# Mutating a nanobody against a cyanobacterial ubiquitin-like protein

The target is a ubiquitin-like domain-containing protein from Cyanophyceae.

Target sequence (possibly a single domain): MSGSISLVIRSADQTRKASVTLPKNLSVEELVQATQQRWNLPNKTSYAVRVERTGQQLDPGTTLGTVGVMENDVLEVYPILEAG

Starting nanobody, numbered sequentially rather than by an antibody scheme: QVQLVESGGGLVQAGGSLRLSCAASGSIFEVFWDGWYRQAPGKQRELVAAINSVGSARYADSVKGRFTISRGNAKNTVYLQMNSLSVEDTAVYYCAAIAFKSGSGGYFEHWDFYWGQGTQVTVSS

The predicted pose of the binder on its target:
């Protein structure tokens, strides 16, 4: 199956949001990369993804279809090295 | 509007090579992810190669070392180089992309997932 999922992606400071329909085969790492590039987030900062509903941080090497996200979940993209 | 059109499919002998191309018609704004999927008769569609926004690629185990995904210098073109083909590679191949679609209402954006129509690859023994 082509399998897709509709989600909301938002920045940690809540100034940016995207409504997205994405393939379930998309990796979390690929999602972060796209978000960083689109929102011009600092290239030298590492970012992670968290499901707002559950608080679970998603493993970069996994895909959207395997990490237990649900339709219309909100995914927060946030910096890992905030002290820097 | 983004429309994806595959080309380069056909009949090839085992051990041979093919290069598939995927072109987006019209203007597209920003492609963040490109993928190639395939579907063999009676099987589910599977991702065989993907390339992210900065050019990093990943592959299904079944095609690692034989297939290479790349982007052309011209915008909106993605390739799949397929070497050392075997009969198990016979399938319809689809390109796919995630592209930016301008958001309405200021800070809110929309990203959409697009599919091509598919191109047949047939590998004869």
């Amino acid at each position: 199956m082509s399998g897709s999922i509709s989600l909301v992606i938002r920045s940690a400071d809540q100034t940016r949001k995207a409504s997205v329909t994405l393939p379930k085969n998309l990796s979390v790492e690929e999602l972060v990369q796209a978000t960083q590039q689109r929102w011009n987030l600092p290239n030298k900062t590492s970012y992670a993804v968290r499901v707002e509903r559950t608080g679970q941080q998603l493993d970069p090497g996994t895909t959207l279809g395997t990490v237990g996200v649900m339709e219309n979940d909100v995914l927060e993209v946030y910096p890992i090295l905030e002290a820097g | 509007q983004v429309q994806l059109v595959e080309s380069g499919g056909g009949l090839v002998q085992a051990g041979g090579s093919l290069r598939l191309s995927c072109a987006a018609s019209g203007s597209i704004f920003e492609v963040f992810w490109d993928g190639w999927y395939r579907q063999a008769p009676g099987k589910q569609r599977e991702l065989v190669a993907a390339i992210n926004s900065v050019g990093s690629a990943r592959y299904a185990d079944s095609v690692k070392g034989r297939f290479t995904i790349s982007r052309g210098n011209a915008k909106n073109t993605v390739y799949l180089q397929m070497n050392s083909l075997s009969v198990e590679d016979t399938a319809v191949y689809y390109c796919a992309a995630i592209a930016f679609k301008s958001g309405s209402g200021g800070y809110f954006e929309h990203w959409d997932f697009y599919w091509g129509q598919g191109t047949q690859v047939t590998v004869s023994s």

Every structure and binding effect here is a computed prediction, and nothing has been measured.

## Design 1

The nanobody takes tyrosine in place of Phe32, lysine in place of Trp33 and serine in place of Arg58. Predicted affinity is far lower than at the start.

Originally, Trp33 in CDR1 rests against target Leu26 and hydrogen-bonds to target Glu30, which also forms a salt bridge with CDR2's Arg58. These contacts vanish and the binder shifts, with Lys33 settling on target Gln37 and position 32 trading target Ala34 for Gln37. Leaving the target's carboxylate without either partner is plausibly costly, though the mutations cannot be separated.

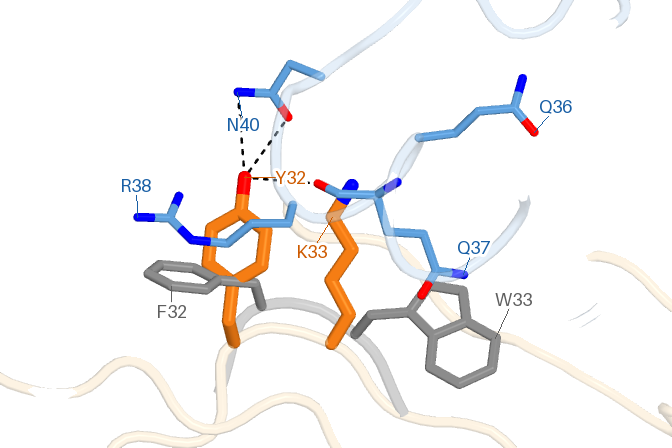
Lysine in place of Trp33 and tyrosine in place of Phe32, with the old binder overlaid on the new pose (old side chains gray, new orange, and target Gln36, Gln37, Arg38 and Asn40 blue). The close-ups each come from a single predicted structure, whose polar contacts are dashed; only those that persist from model to model count as bonds in the text.

## Design 2

Tyrosine in place of Phe100 and leucine in place of Trp111, both in CDR3, are predicted to destabilize the complex severely.

In the current lead, still the starting nanobody, Phe100 lies against target Arg38, while Trp111 spans target Ile9, Ala18, Val20, Thr35 and Arg38. Leucine may be too small to reach both strand and helix, but the variant has no reliable binding geometry in which to check this.

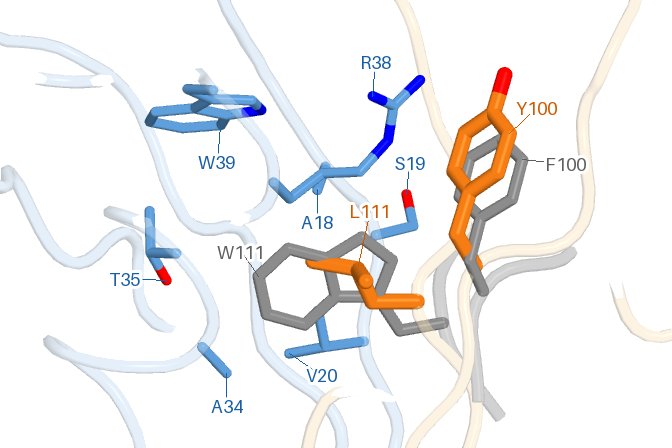
Leucine in place of Trp111 and tyrosine in place of Phe100, near target Ala18, Val20, Thr35 and Arg38.

## Design 3

With tryptophan in place of Phe113, predicted affinity is essentially unchanged, and the current lead stays.

The larger ring keeps target Pro23 and also reaches Ser4 and Thr21. New hydrogen bonds appear elsewhere, but binder Phe32 leaves target Arg38 and binder Phe108 leaves target Ser19, so gains and losses may cancel.

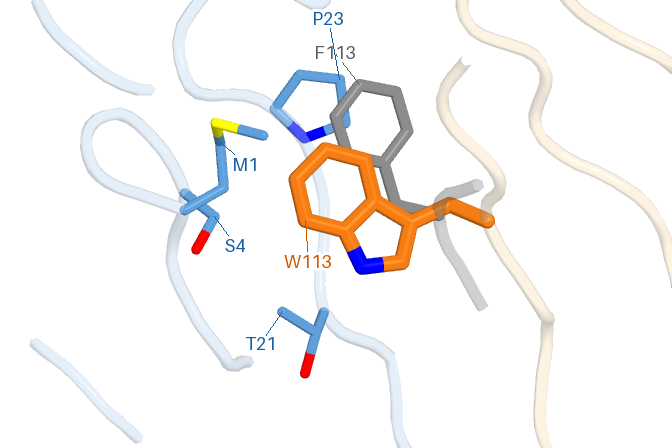
Tryptophan in place of Phe113, with target Met1, Ser4, Thr21 and Pro23.

## Design 4

This design combines glutamine in place of Arg58, phenylalanine in place of Ile98 and asparagine in place of Glu109. It is computed to be highly unfavorable.

The charges behind the salt bridges to target Glu30 and Arg38 are removed, and a bulky ring replaces a side chain that only grazed target Leu22. Any of these could hurt, and the variant cannot be placed on the target with confidence.

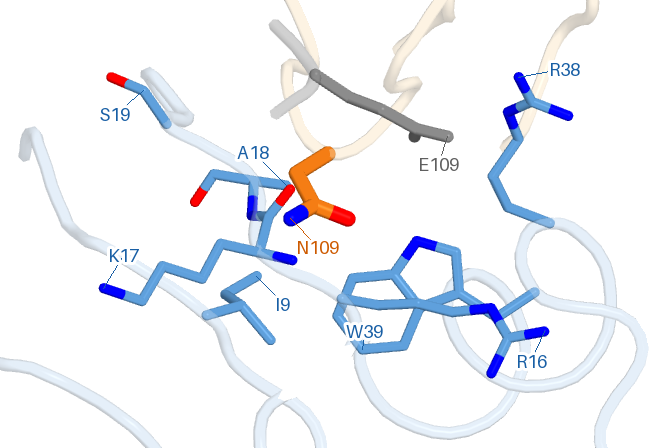
Asparagine in place of Glu109, overlaid on the earlier pose near target Lys17, Ser19, Arg38 and Trp39.

## Design 5

Threonine in place of Asn52 is predicted to stabilize the complex, and this design becomes the current lead.

In CDR2, Asn52 hardly reaches Gln33 on the target helix, whereas threonine sits against it. Its branched, methyl-bearing side chain probably fits that surface more closely.

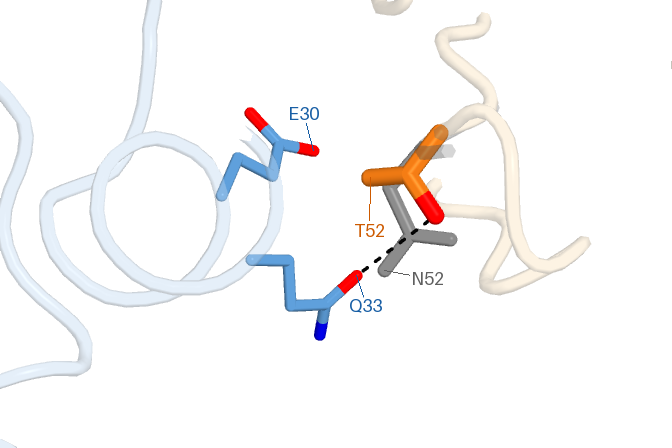
Threonine in place of Asn52, beside target Glu30 and Gln33.

## Design 6

Next come tyrosine in place of Arg58 and tyrosine in place of Phe100. Predicted affinity is much lower.

Tyr100 lies on target Arg38 as phenylalanine did. Tyr58, however, gives up the salt bridge to target Glu30 and merely brushes Gln33, while binder Trp33 and Thr52 lose their packing against those two residues. The contacts point toward position 58, although it is not tested alone.

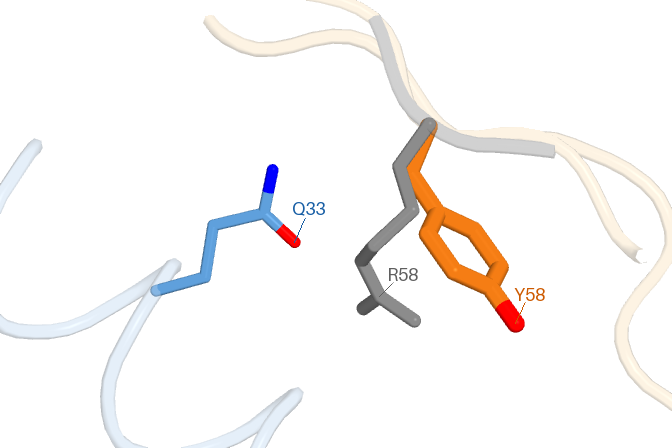
Tyrosine in place of Arg58 near target Gln33, with the old binder overlaid on the new pose.

## Design 7

On its own, asparagine in place of Glu109 is computed to be unfavorable.

The backbone hydrogen bonds to target Lys17 and Ser19 survive, but the salt bridge to target Arg38 becomes an ordinary hydrogen bond. Added packing on target Ala18 apparently cannot make up for the missing charge.

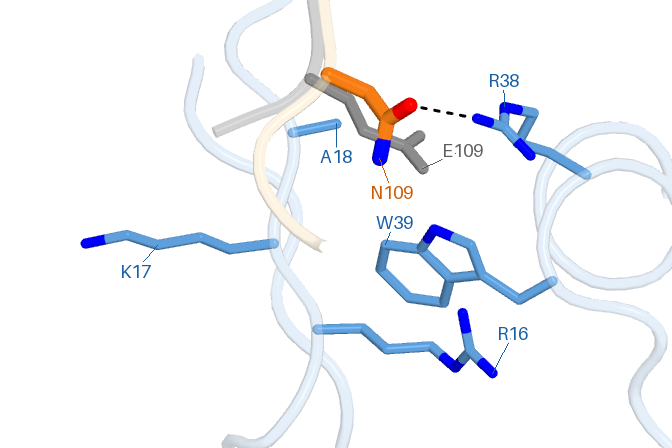
Asparagine in place of Glu109, with target Lys17, Ala18 and Arg38.

## Design 8

CDR3 receives leucine in place of Phe100, valine in place of Phe108 and aspartate in place of Glu109. Together they are predicted to destabilize the complex greatly.

Leu100 still meets target Arg38, and Asp109 preserves the salt bridge and backbone bonds. The visible loss is at 108, where phenylalanine covered target Lys17, Ala18 and Ser19 but valine reaches only Lys17. Losing that ring is a likely cause, though not an isolated one.

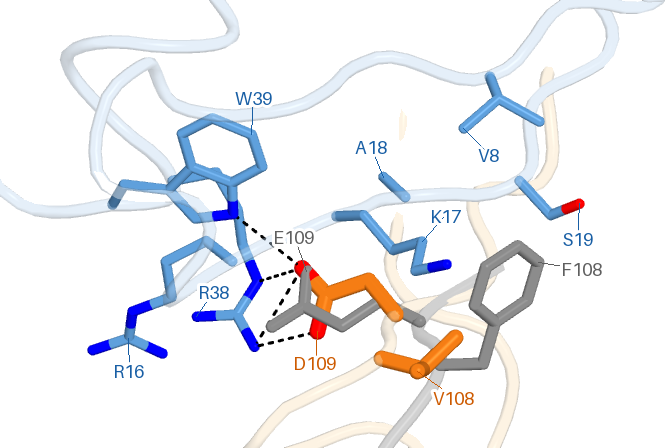
Aspartate in place of Glu109 and valine in place of Phe108, near target Lys17, Ala18, Ser19 and Arg38.

## Design 9

With glutamate in place of Phe32, tyrosine in place of Phe108 and tyrosine in place of Phe113, predicted affinity is far lower.

Tyr113 keeps target Pro23, Tyr108 retains only target Lys17, and binder Ser53 loses its hydrogen bond to target Gln37. Glu32 still touches target Ala34, but putting a charge against that nonpolar side chain may carry a desolvation cost. Each mutation's share remains uncertain.

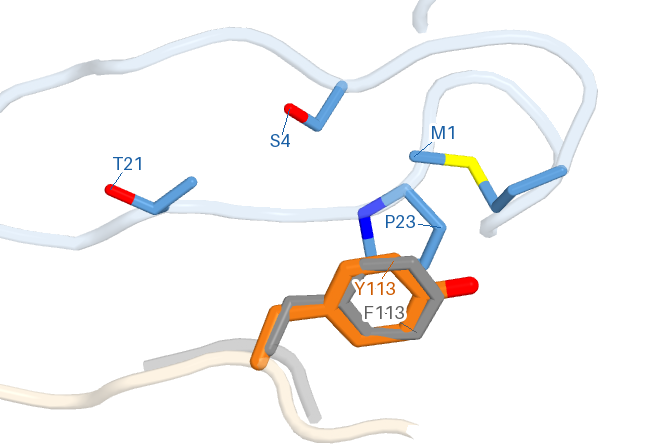
Tyrosine in place of Phe113, with target Met1, Ser4, Thr21 and Pro23.

## Design 10

Asparagine in place of Trp111 is computed to be strongly unfavorable.

In the current lead, the tryptophan contacts target Ala18, Val20, Thr35, Arg38 and Trp39. Asparagine only skims Thr21, the binder moves, and the backbone bonds from positions 109 and 111 to the target strand are lost. This suggests that the large indole anchors CDR3 and holds its backbone in register.

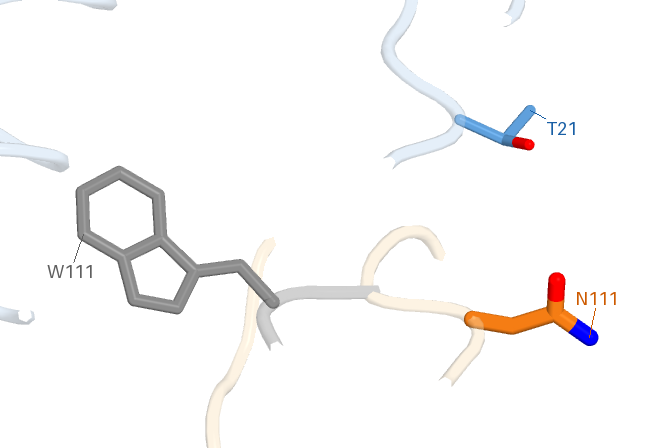
Asparagine in place of Trp111 near target Thr21, with the old binder overlaid on the new pose.

## Design 11

Putting tyrosine in place of Trp33 makes predicted affinity much lower.

Tryptophan presses against target Leu26 and Glu30, while tyrosine makes only glancing contact with target Glu30 and Ala34. Being aromatic seems insufficient here, and the breadth of the fused rings probably matters.

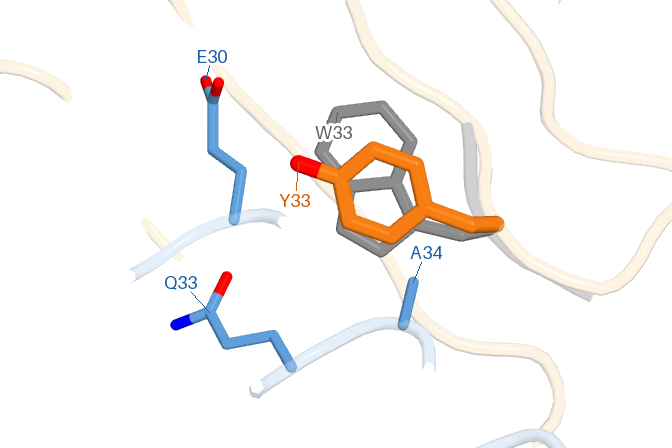
Tyrosine in place of Trp33 near target Glu30, Gln33 and Ala34, with the old binder overlaid on the new pose.

## Design 12

The mutations are leucine in place of Phe100, tyrosine in place of Phe108 and threonine in place of His110. Predicted affinity is higher, so all three join Thr52 in the current lead.

Leu100 maintains contact with target Arg38, and Thr110, like histidine, scarcely meets target Ser19. Tyr108 stays on target Lys17 and exchanges packing on Ala18 and Ser19 for a hydrogen bond to Ser19. That bond may help, but the same tyrosine lacks it in design 9, so context appears to matter.

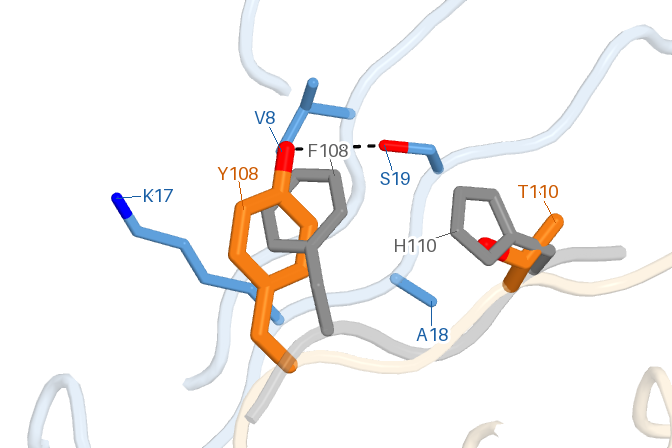
Tyrosine in place of Phe108 and threonine in place of His110, with target Val8, Lys17, Ala18 and Ser19.

## Design 13

Threonine in place of Trp33, leucine in place of Ser53 and methionine in place of Ile98 are predicted to destabilize the complex by a wide margin.

Thr33 hydrogen-bonds to target Gln37 but gives up tryptophan's contacts with target Leu26, Glu30 and Gln33. Leu53 lacks serine's hydroxyl and loses the bond to target Gln37. Met98 settles against target Ala34, apparently too small a gain to compensate.

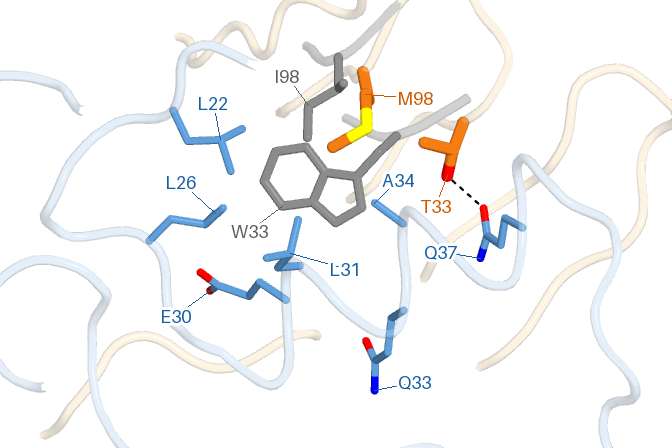
Threonine in place of Trp33 and methionine in place of Ile98, near target Leu22, Leu26, Glu30, Ala34 and Gln37.

## Design 14

Isoleucine in place of Glu109 is computed to be very unfavorable.

Isoleucine touches target Arg38 but cannot pair with its charge, and the hydrogen bonds to target Trp39 and the Lys17 backbone disappear. The binder also shifts, drawing its Trp33 off target Gln33 and Ala34. As in design 7, the carboxylate looks important.

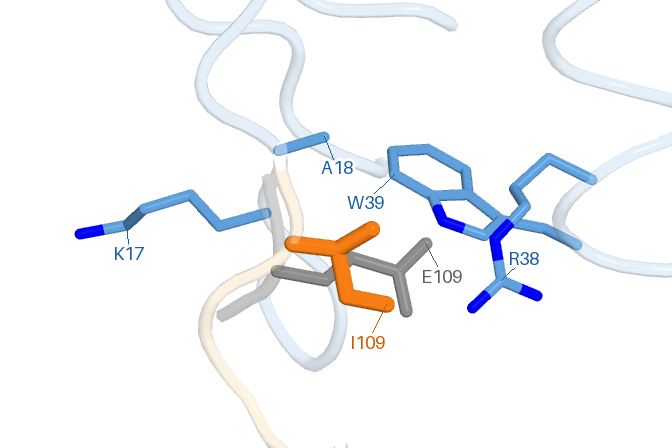
Isoleucine in place of Glu109, with target Lys17, Ala18, Arg38 and Trp39.

## Design 15

Valine in place of Ile98 and aspartate in place of Glu109 are predicted to stabilize the complex. Both are carried into the current lead.

Ile98 only grazed the target, whereas Val98 nestles against target Leu22 and Pro23. Asp109 loses the bond to target Trp39 but keeps the backbone pairing and the Arg38 salt bridge. As the binder shifts, its Glu30 and Val31 gain hydrogen bonds to target Gln37, while its Trp33 leaves target Gln33 and Ala34.

Design 14 shows the same CDR1 changes, so they cannot explain the gain alone. Shorter side chains may allow a closer fit with the charge intact, though neither mutation is tested separately.

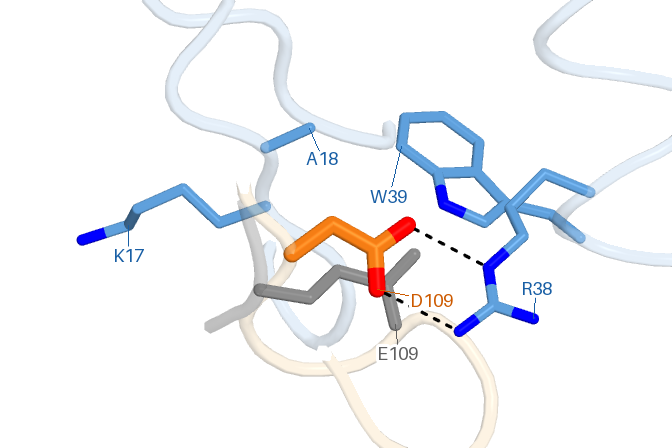
Aspartate in place of Glu109, with target Lys17, Ala18, Arg38 and Trp39.

## Design 16

With tyrosine in place of Asp109, predicted affinity is far lower.

Tyrosine keeps the backbone bonds and lies against target Ala18, Arg38 and Trp39. Yet Arg38 loses its salt bridges to both position 109 and binder Glu30. Extra packing again seems a poor substitute for charge.

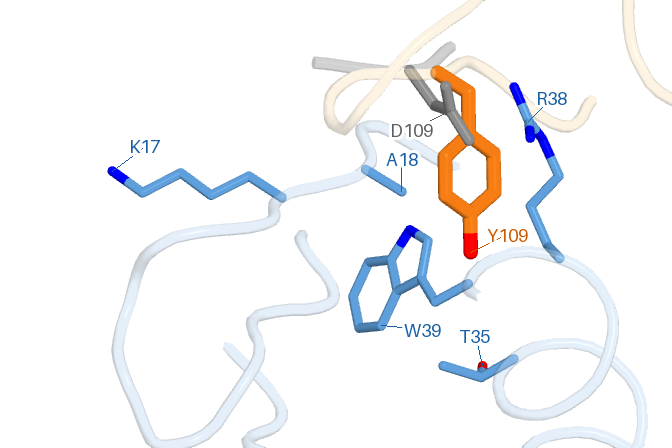
Tyrosine in place of Asp109, near target Ala18, Thr35, Arg38 and Trp39.

## What the predictions favor

Design 15 is the best overall, with far higher predicted affinity than the start. Its mutations are Thr52, Val98, Leu100, Tyr108, Asp109 and Thr110, and its interface is modelled with confidence.

Final sequence: QVQLVESGGGLVQAGGSLRLSCAASGSIFEVFWDGWYRQAPGKQRELVAAITSVGSARYADSVKGRFTISRGNAKNTVYLQMNSLSVEDTAVYYCAAVALKSGSGGYYDTWDFYWGQGTQVTVSS

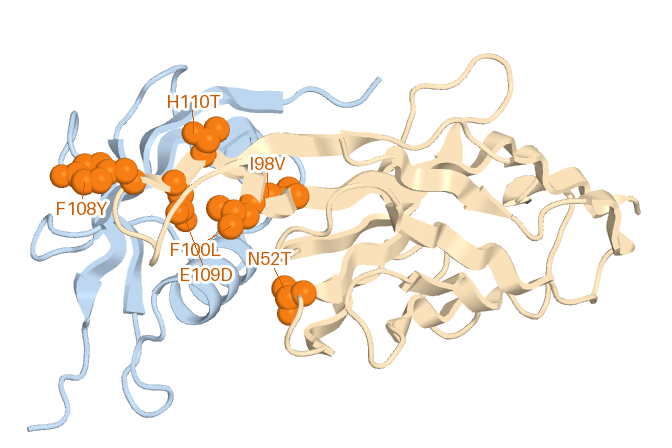
The final complex, with the target pale blue, the binder pale orange and side chains that differ from the start as orange spheres.

The predictions favor a CDR3 whose backbone pairs with target Lys17, Ser19 and Thr21. On the binder, that goes with tryptophan at 111 to bridge strand and helix, an acidic residue at 109 facing target Arg38, and probably an aromatic ring at 108.

Along the target helix, they favor tryptophan at binder position 33 and threonine at 52. Combined mutations give more tentative support for Arg58 opposite target Glu30, a small hydrogen-bonding residue at 53, and nonpolar side chains at 32, 98 and 100. Position 113 accepts phenylalanine or tryptophan against target Pro23.

The changes to avoid are shrinking binder Trp33 or Trp111, removing the negative charge at 109 and, less certainly, removing the positive charge at 58. In these models, contacts gained elsewhere do not repay those losses.